Tuning a nanobody against a Drulisvirus IrrE-like protein

The starting design is a 124-residue nanobody that lays its CDR3 loop along a strand of its target, an IrrE N-terminal-like domain-containing protein from Drulisvirus. All structures and binding outcomes here are computed, not measured.

Target sequence: MKAKHIKVTVPIYGTEMFITSEEEECTRLAKKHCGVRVGHEDYCANGMVVYANDTQIIWLPARASLRTIAHECTHIAMNMCHYKGMLIDTNNQEPFTYLMGYLVYEVERAHKRLNNDN

Starting nanobody: QVQLQESGGGLVQPGGSLRLSCAASGRYFSNSDMGWFRQAPGKGREFVASIGGGGGGTDYTDSVKGRFTISRDNAKNTMYLQMNNLKPEDTATYYCARKVYLIKNGQRKELYHWGQGTQVTVSS

Numbering runs sequentially along each chain, without an antibody scheme. In CDR3, Y101 and I103 pair backbones with target Y51 and V49, while V100 and L102 rest on a largely hydrophobic surface. In CDR1, R27 forms a salt bridge with target E16, and Y28 hydrogen-bonds to target H33. This design is the first running best.

The first variant combines S30H and K109H. Binder S30 bonds to target N53 through its backbone, and K109 forms a salt bridge with target D42. The prediction is essentially no change from the running best. H30 keeps the bond, while H109 has no lasting contact, suggesting that this bridge is dispensable.

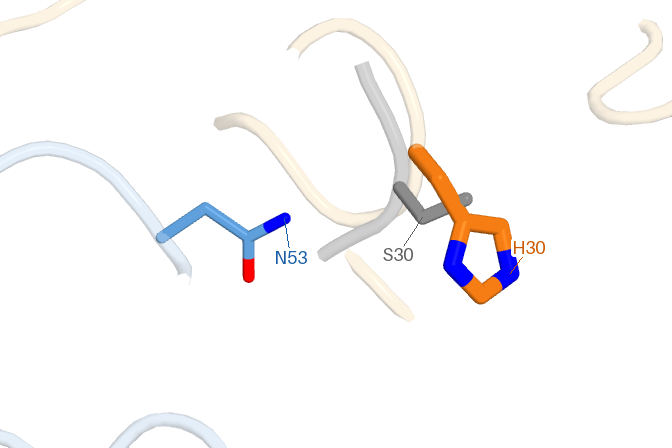
S30H beside target N53, with the old side chain gray, the new one orange and the target blue. Dashes in these pictures mark polar contacts in a single prediction; the text follows the consensus of the predictions, so the two can differ.

The G57R and K99M variant alters a glycine with no stable target contact and a lysine that grazes target A52. It is modelled as neither stronger nor weaker. R57 only brushes target H82 and M99 still grazes A52, probably too lightly to matter.

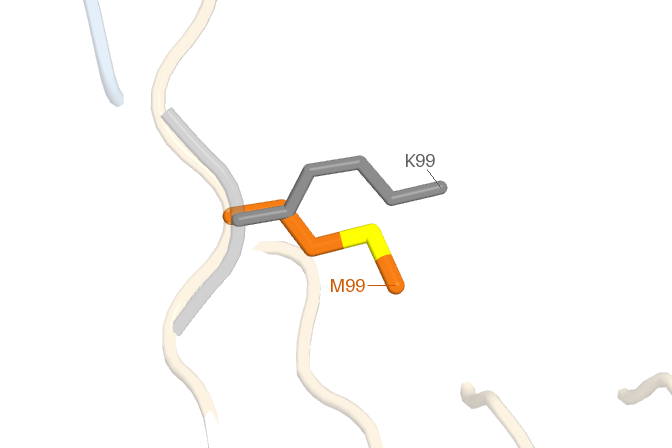
K99M, with no target residue close enough to draw.

V100I and I103V change the side chains lying against target C34 and V36, and target Y51 and H75, respectively. The variant is expected to bind about as well as the running best. The contacts persist, so both sites appear to tolerate a similar branched hydrophobic residue.

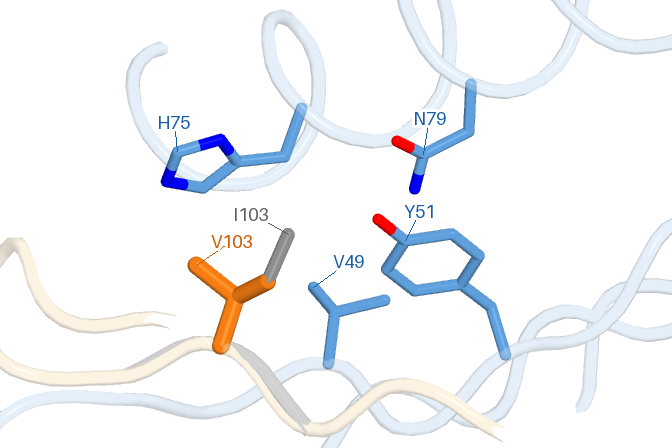
I103V with target V49, Y51, H75 and N79.

V100P and H113E replace that same valine and a histidine resting on target C34 and G35. The prediction flags a large affinity loss. No reliable pose emerges, so the new contacts are unknown. Proline may distort the neighbouring backbone pairing, though the glutamate could also be responsible.

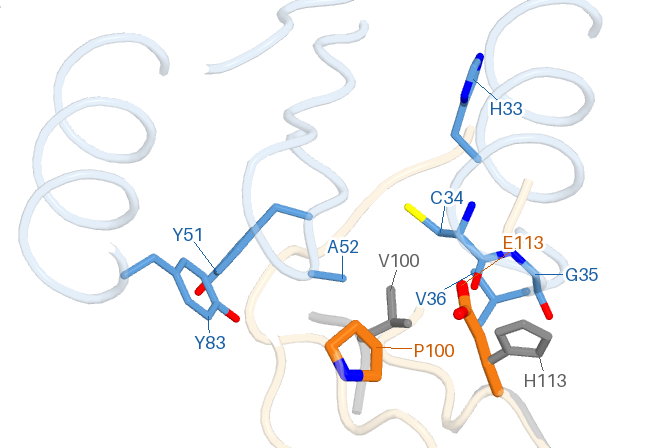
V100P and H113E laid onto the earlier pose, with target H33, C34, G35, V36, Y51, A52 and Y83.

S32K and Y101F replace a serine hydrogen-bonded to target N53 and a tyrosine touching target Y51 and Y83. The computed effect on binding is strongly negative. The lysine loses the bond and only skims the target, while F101 keeps Y51 but loses Y83. Either a poorly fitting lysine or the missing tyrosine hydroxyl could explain it.

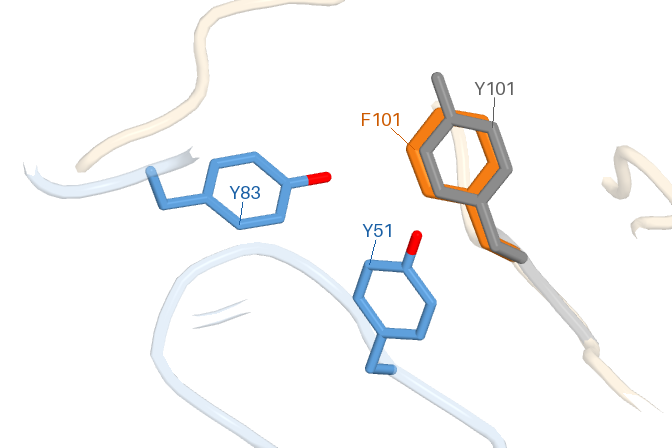
Y101F with target Y51 and Y83.

S32G removes the same serine side chain, and R98K replaces an arginine lightly touching target H33, C34 and A52. Predicted binding stays about level with the running best. G32 makes little contact, but K98 now hydrogen-bonds to target N53, perhaps compensating.

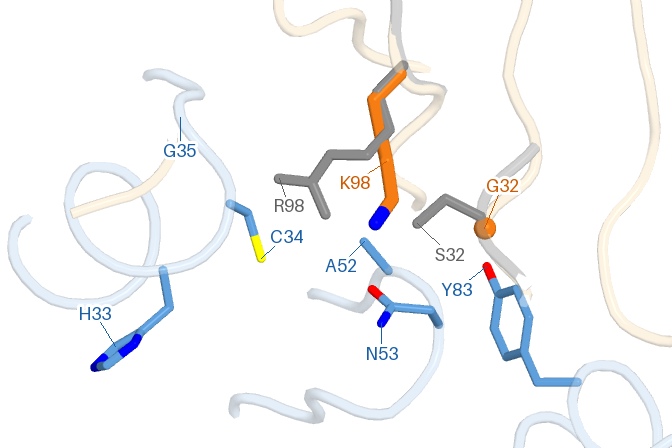
R98K and S32G with target H33, C34, G35, A52, N53 and Y83.

The S30T and K109N variant revisits the backbone bond to target N53 and the bridge to target D42. It is modelled as neither the stronger nor the weaker binder. T30 retains the bond and N109 drops the bridge, which again seems to cost little. The starting design remains the running best.

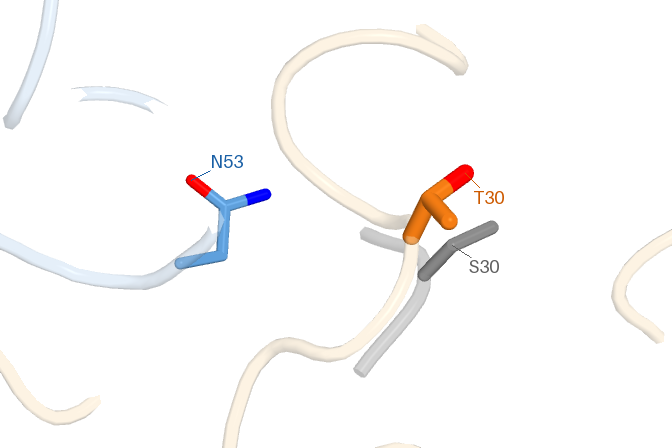
S30T beside target N53.

S30V and K104N change the serine bonded to target N53 and a lysine that bridges to target D42 while lying against A45 and M48. The variant is predicted to bind more tightly and becomes the running best. V30 keeps the backbone bond. N104 still touches A45 and M48 but now bonds to the backbone of D42. That bond may help, though neither substitution is tested alone.

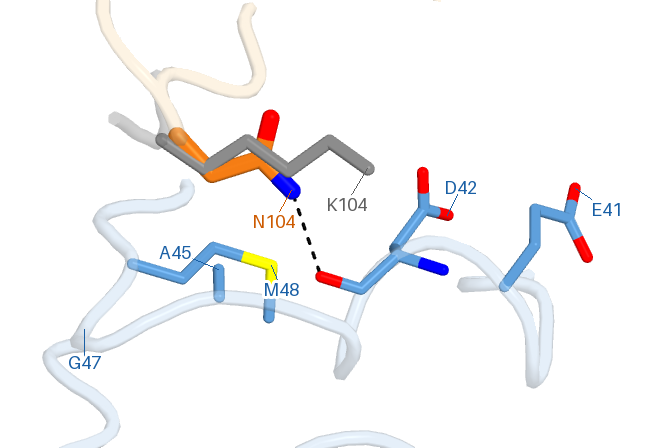
K104N with target E41, D42, A45, G47 and M48.

G54V alters a CDR2 glycine with no lasting contact, and N104R replaces the asparagine bonded to target D42. The prediction flags an affinity gain, and both are carried forward. V54 settles against target H82 and Y83. R104 restores a salt bridge to D42 while keeping A45 and M48, and binder K109 gains a bridge to target E41. Added packing and better charge pairing are both plausible causes.

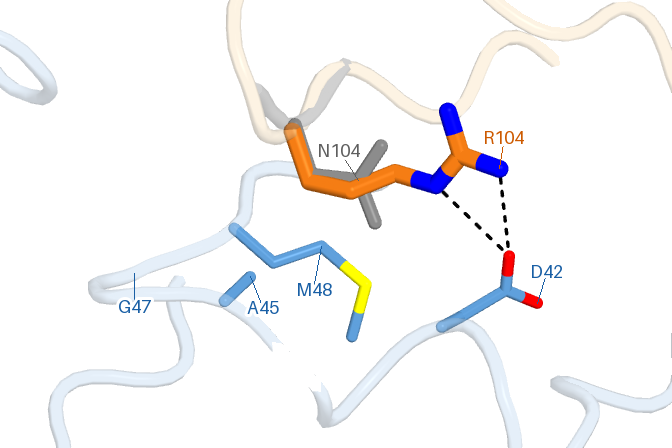
N104R with target D42, A45, G47 and M48.

Next come N105D and K109R. Binder N105 bonds to the backbone of target C44 and touches A45, while K109 bridges to target E41 and D42. The computed effect on binding is negative, so neither is kept. D105 shifts its bond to target N46, and R109 holds only D42. Losing E41, or bringing an acid near this acidic patch, may be the cost.

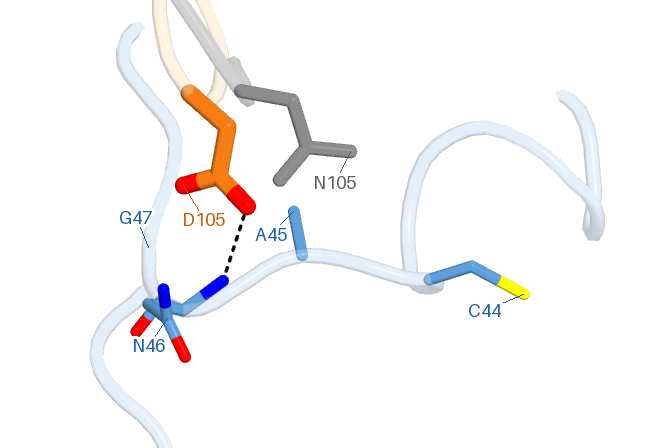
N105D with target C44, A45, N46 and G47.

R108Y and L111I replace an arginine grazing target Y51 and a leucine resting on target V36. The prediction is a regression from the running best. Y108 brushes target H75 and N79, and I111 keeps V36. Farther away, binder R27 loses a backbone bond to target N53, and V54 loses target H82. The local contacts offer no clear explanation, but the nanobody may have shifted.

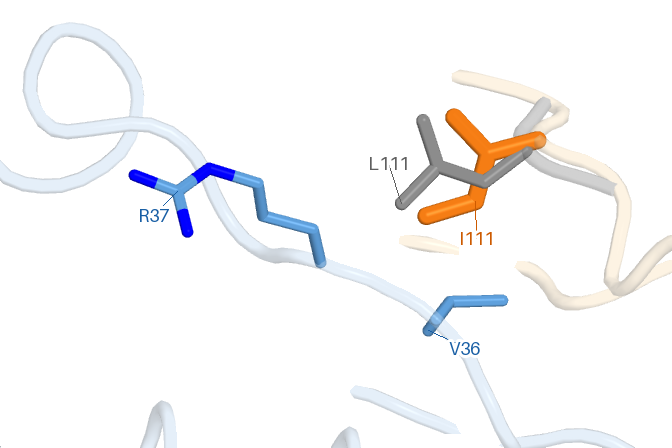
L111I with target V36 and R37.

The Y101T and H113Y variant changes the tyrosine paired with target Y51 and the histidine against target G35. It is modelled as much the weaker binder, with no dependable pose to inspect. Removing the ring that lies against Y51 could be costly, but so could a larger ring at binder position 113.

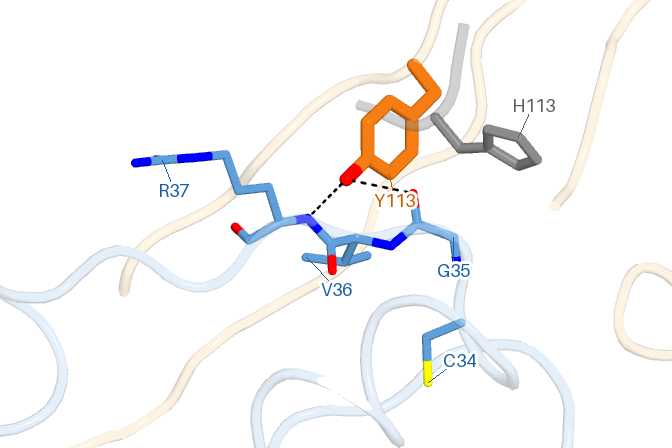
H113Y with target C34, G35, V36 and R37.

N31G removes a CDR1 side chain that rests on target Y83. This variant is expected to bind more tightly and becomes the running best. G31 itself makes only glancing contact. However, binder S32 gains a bond to the backbone of target A52, and R98 trades its bond with target N53 for one to the backbone of H33. Glycine may give its neighbours room to settle.

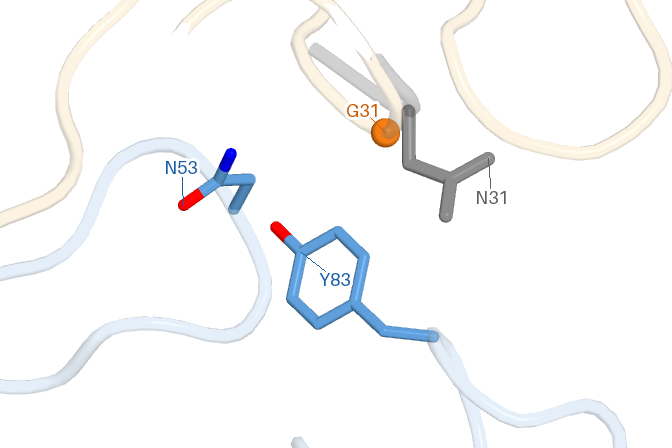
N31G with target N53 and Y83.

S32F and K109R replace the serine now bonded to target A52 and the lysine bridging target E41 and D42. The prediction flags a large affinity loss. F32 lies against A52 and N53 without the bond, R109 keeps only D42, and the binder's Q1 and V2 lose contacts with target K31 through H33. The bulky ring may push the nanobody aside, although K109R could contribute.

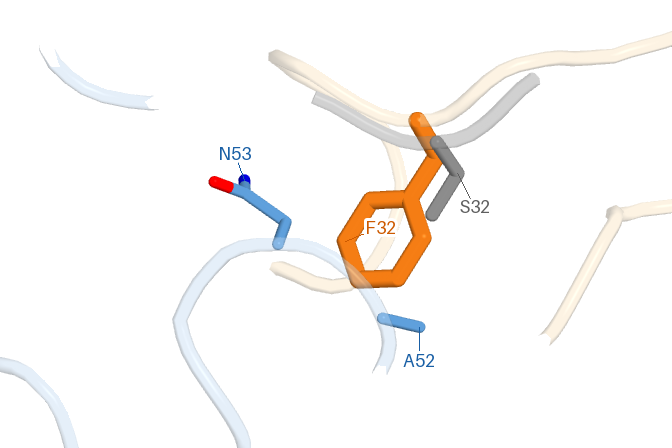
S32F with target A52 and N53.

N105R changes the asparagine that bonds to target C44 and touches A45. Its computed effect on binding is about neutral, and it is not kept. R105 lies against both residues without the hydrogen bond, suggesting that the bond is minor or that packing replaces it.

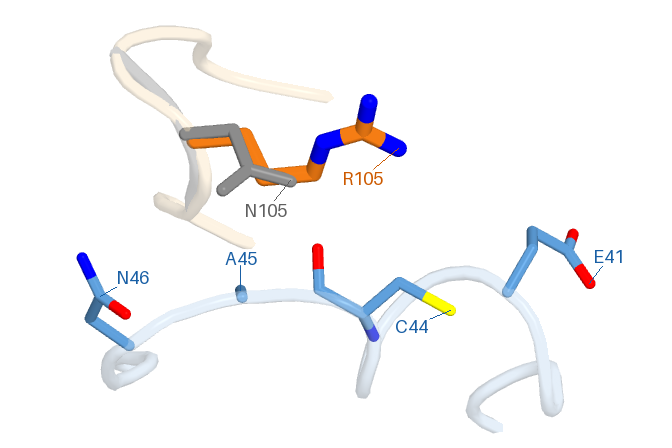
N105R with target E41, C44, A45 and N46.

G31N and N105G alter the glycine skimming target A52, N53 and Y83, and the asparagine bonded to target C44. The prediction is a step down from the running best. N31 bonds to the backbone of Y83, binder S32 loses its A52 bond, and G105 scarcely reaches the target. Undoing N31G probably accounts for at least part of the decline.

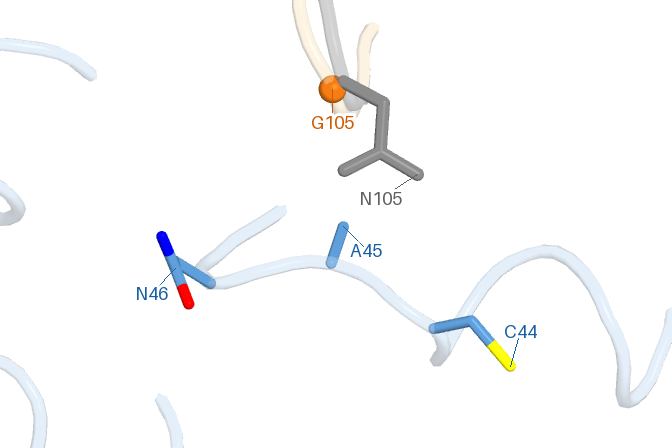
N105G with target C44, A45 and N46.

The best design overall carries S30V, N31G, G54V and K104R. It is predicted to bind far better than the start, with a confidently modelled interface.

Final nanobody: QVQLQESGGGLVQPGGSLRLSCAASGRYFVGSDMGWFRQAPGKGREFVASIGGVGGGTDYTDSVKGRFTISRDNAKNTMYLQMNNLKPEDTATYYCARKVYLIRNGQRKELYHWGQGTQVTVSS

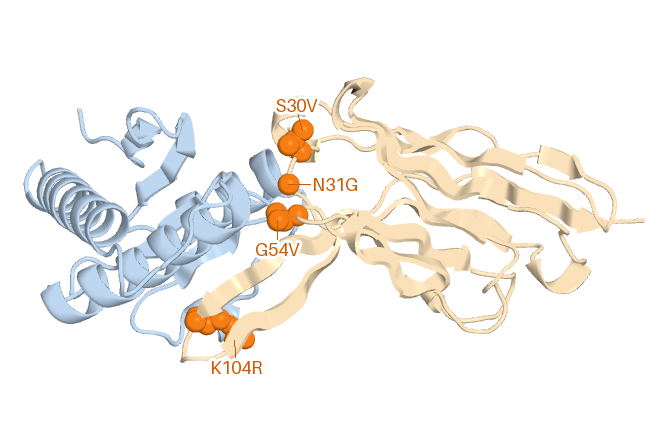
The final complex, with the target pale blue, the binder pale orange and side chains that differ from the start as orange spheres.

Against this target, the predictions favor a CDR3 whose positions 101 and 103 pair backbones with target Y51 and V49. Around that pairing they favor tyrosine at 101 and aliphatic side chains at 100 and 103, with L102 and L111 adding packing. Toward target E41 and D42, the best combination seen is arginine at 104 with lysine at 109, although 109 tolerates losing its charge in the starting design. Valine at 54 extends the interface to target H82 and Y83, but its benefit is never separated from that of R104.

In CDR1, R27 and Y28 hold target E16 and H33, and position 30 accepts varied side chains while its backbone bonds to target N53. The predictions favor glycine at 31 and a small residue at 32. They argue against bulk at 32, proline at 100, replacing Y101 or H113, and arginine at 109, with the caution that each of those is seen only alongside another substitution.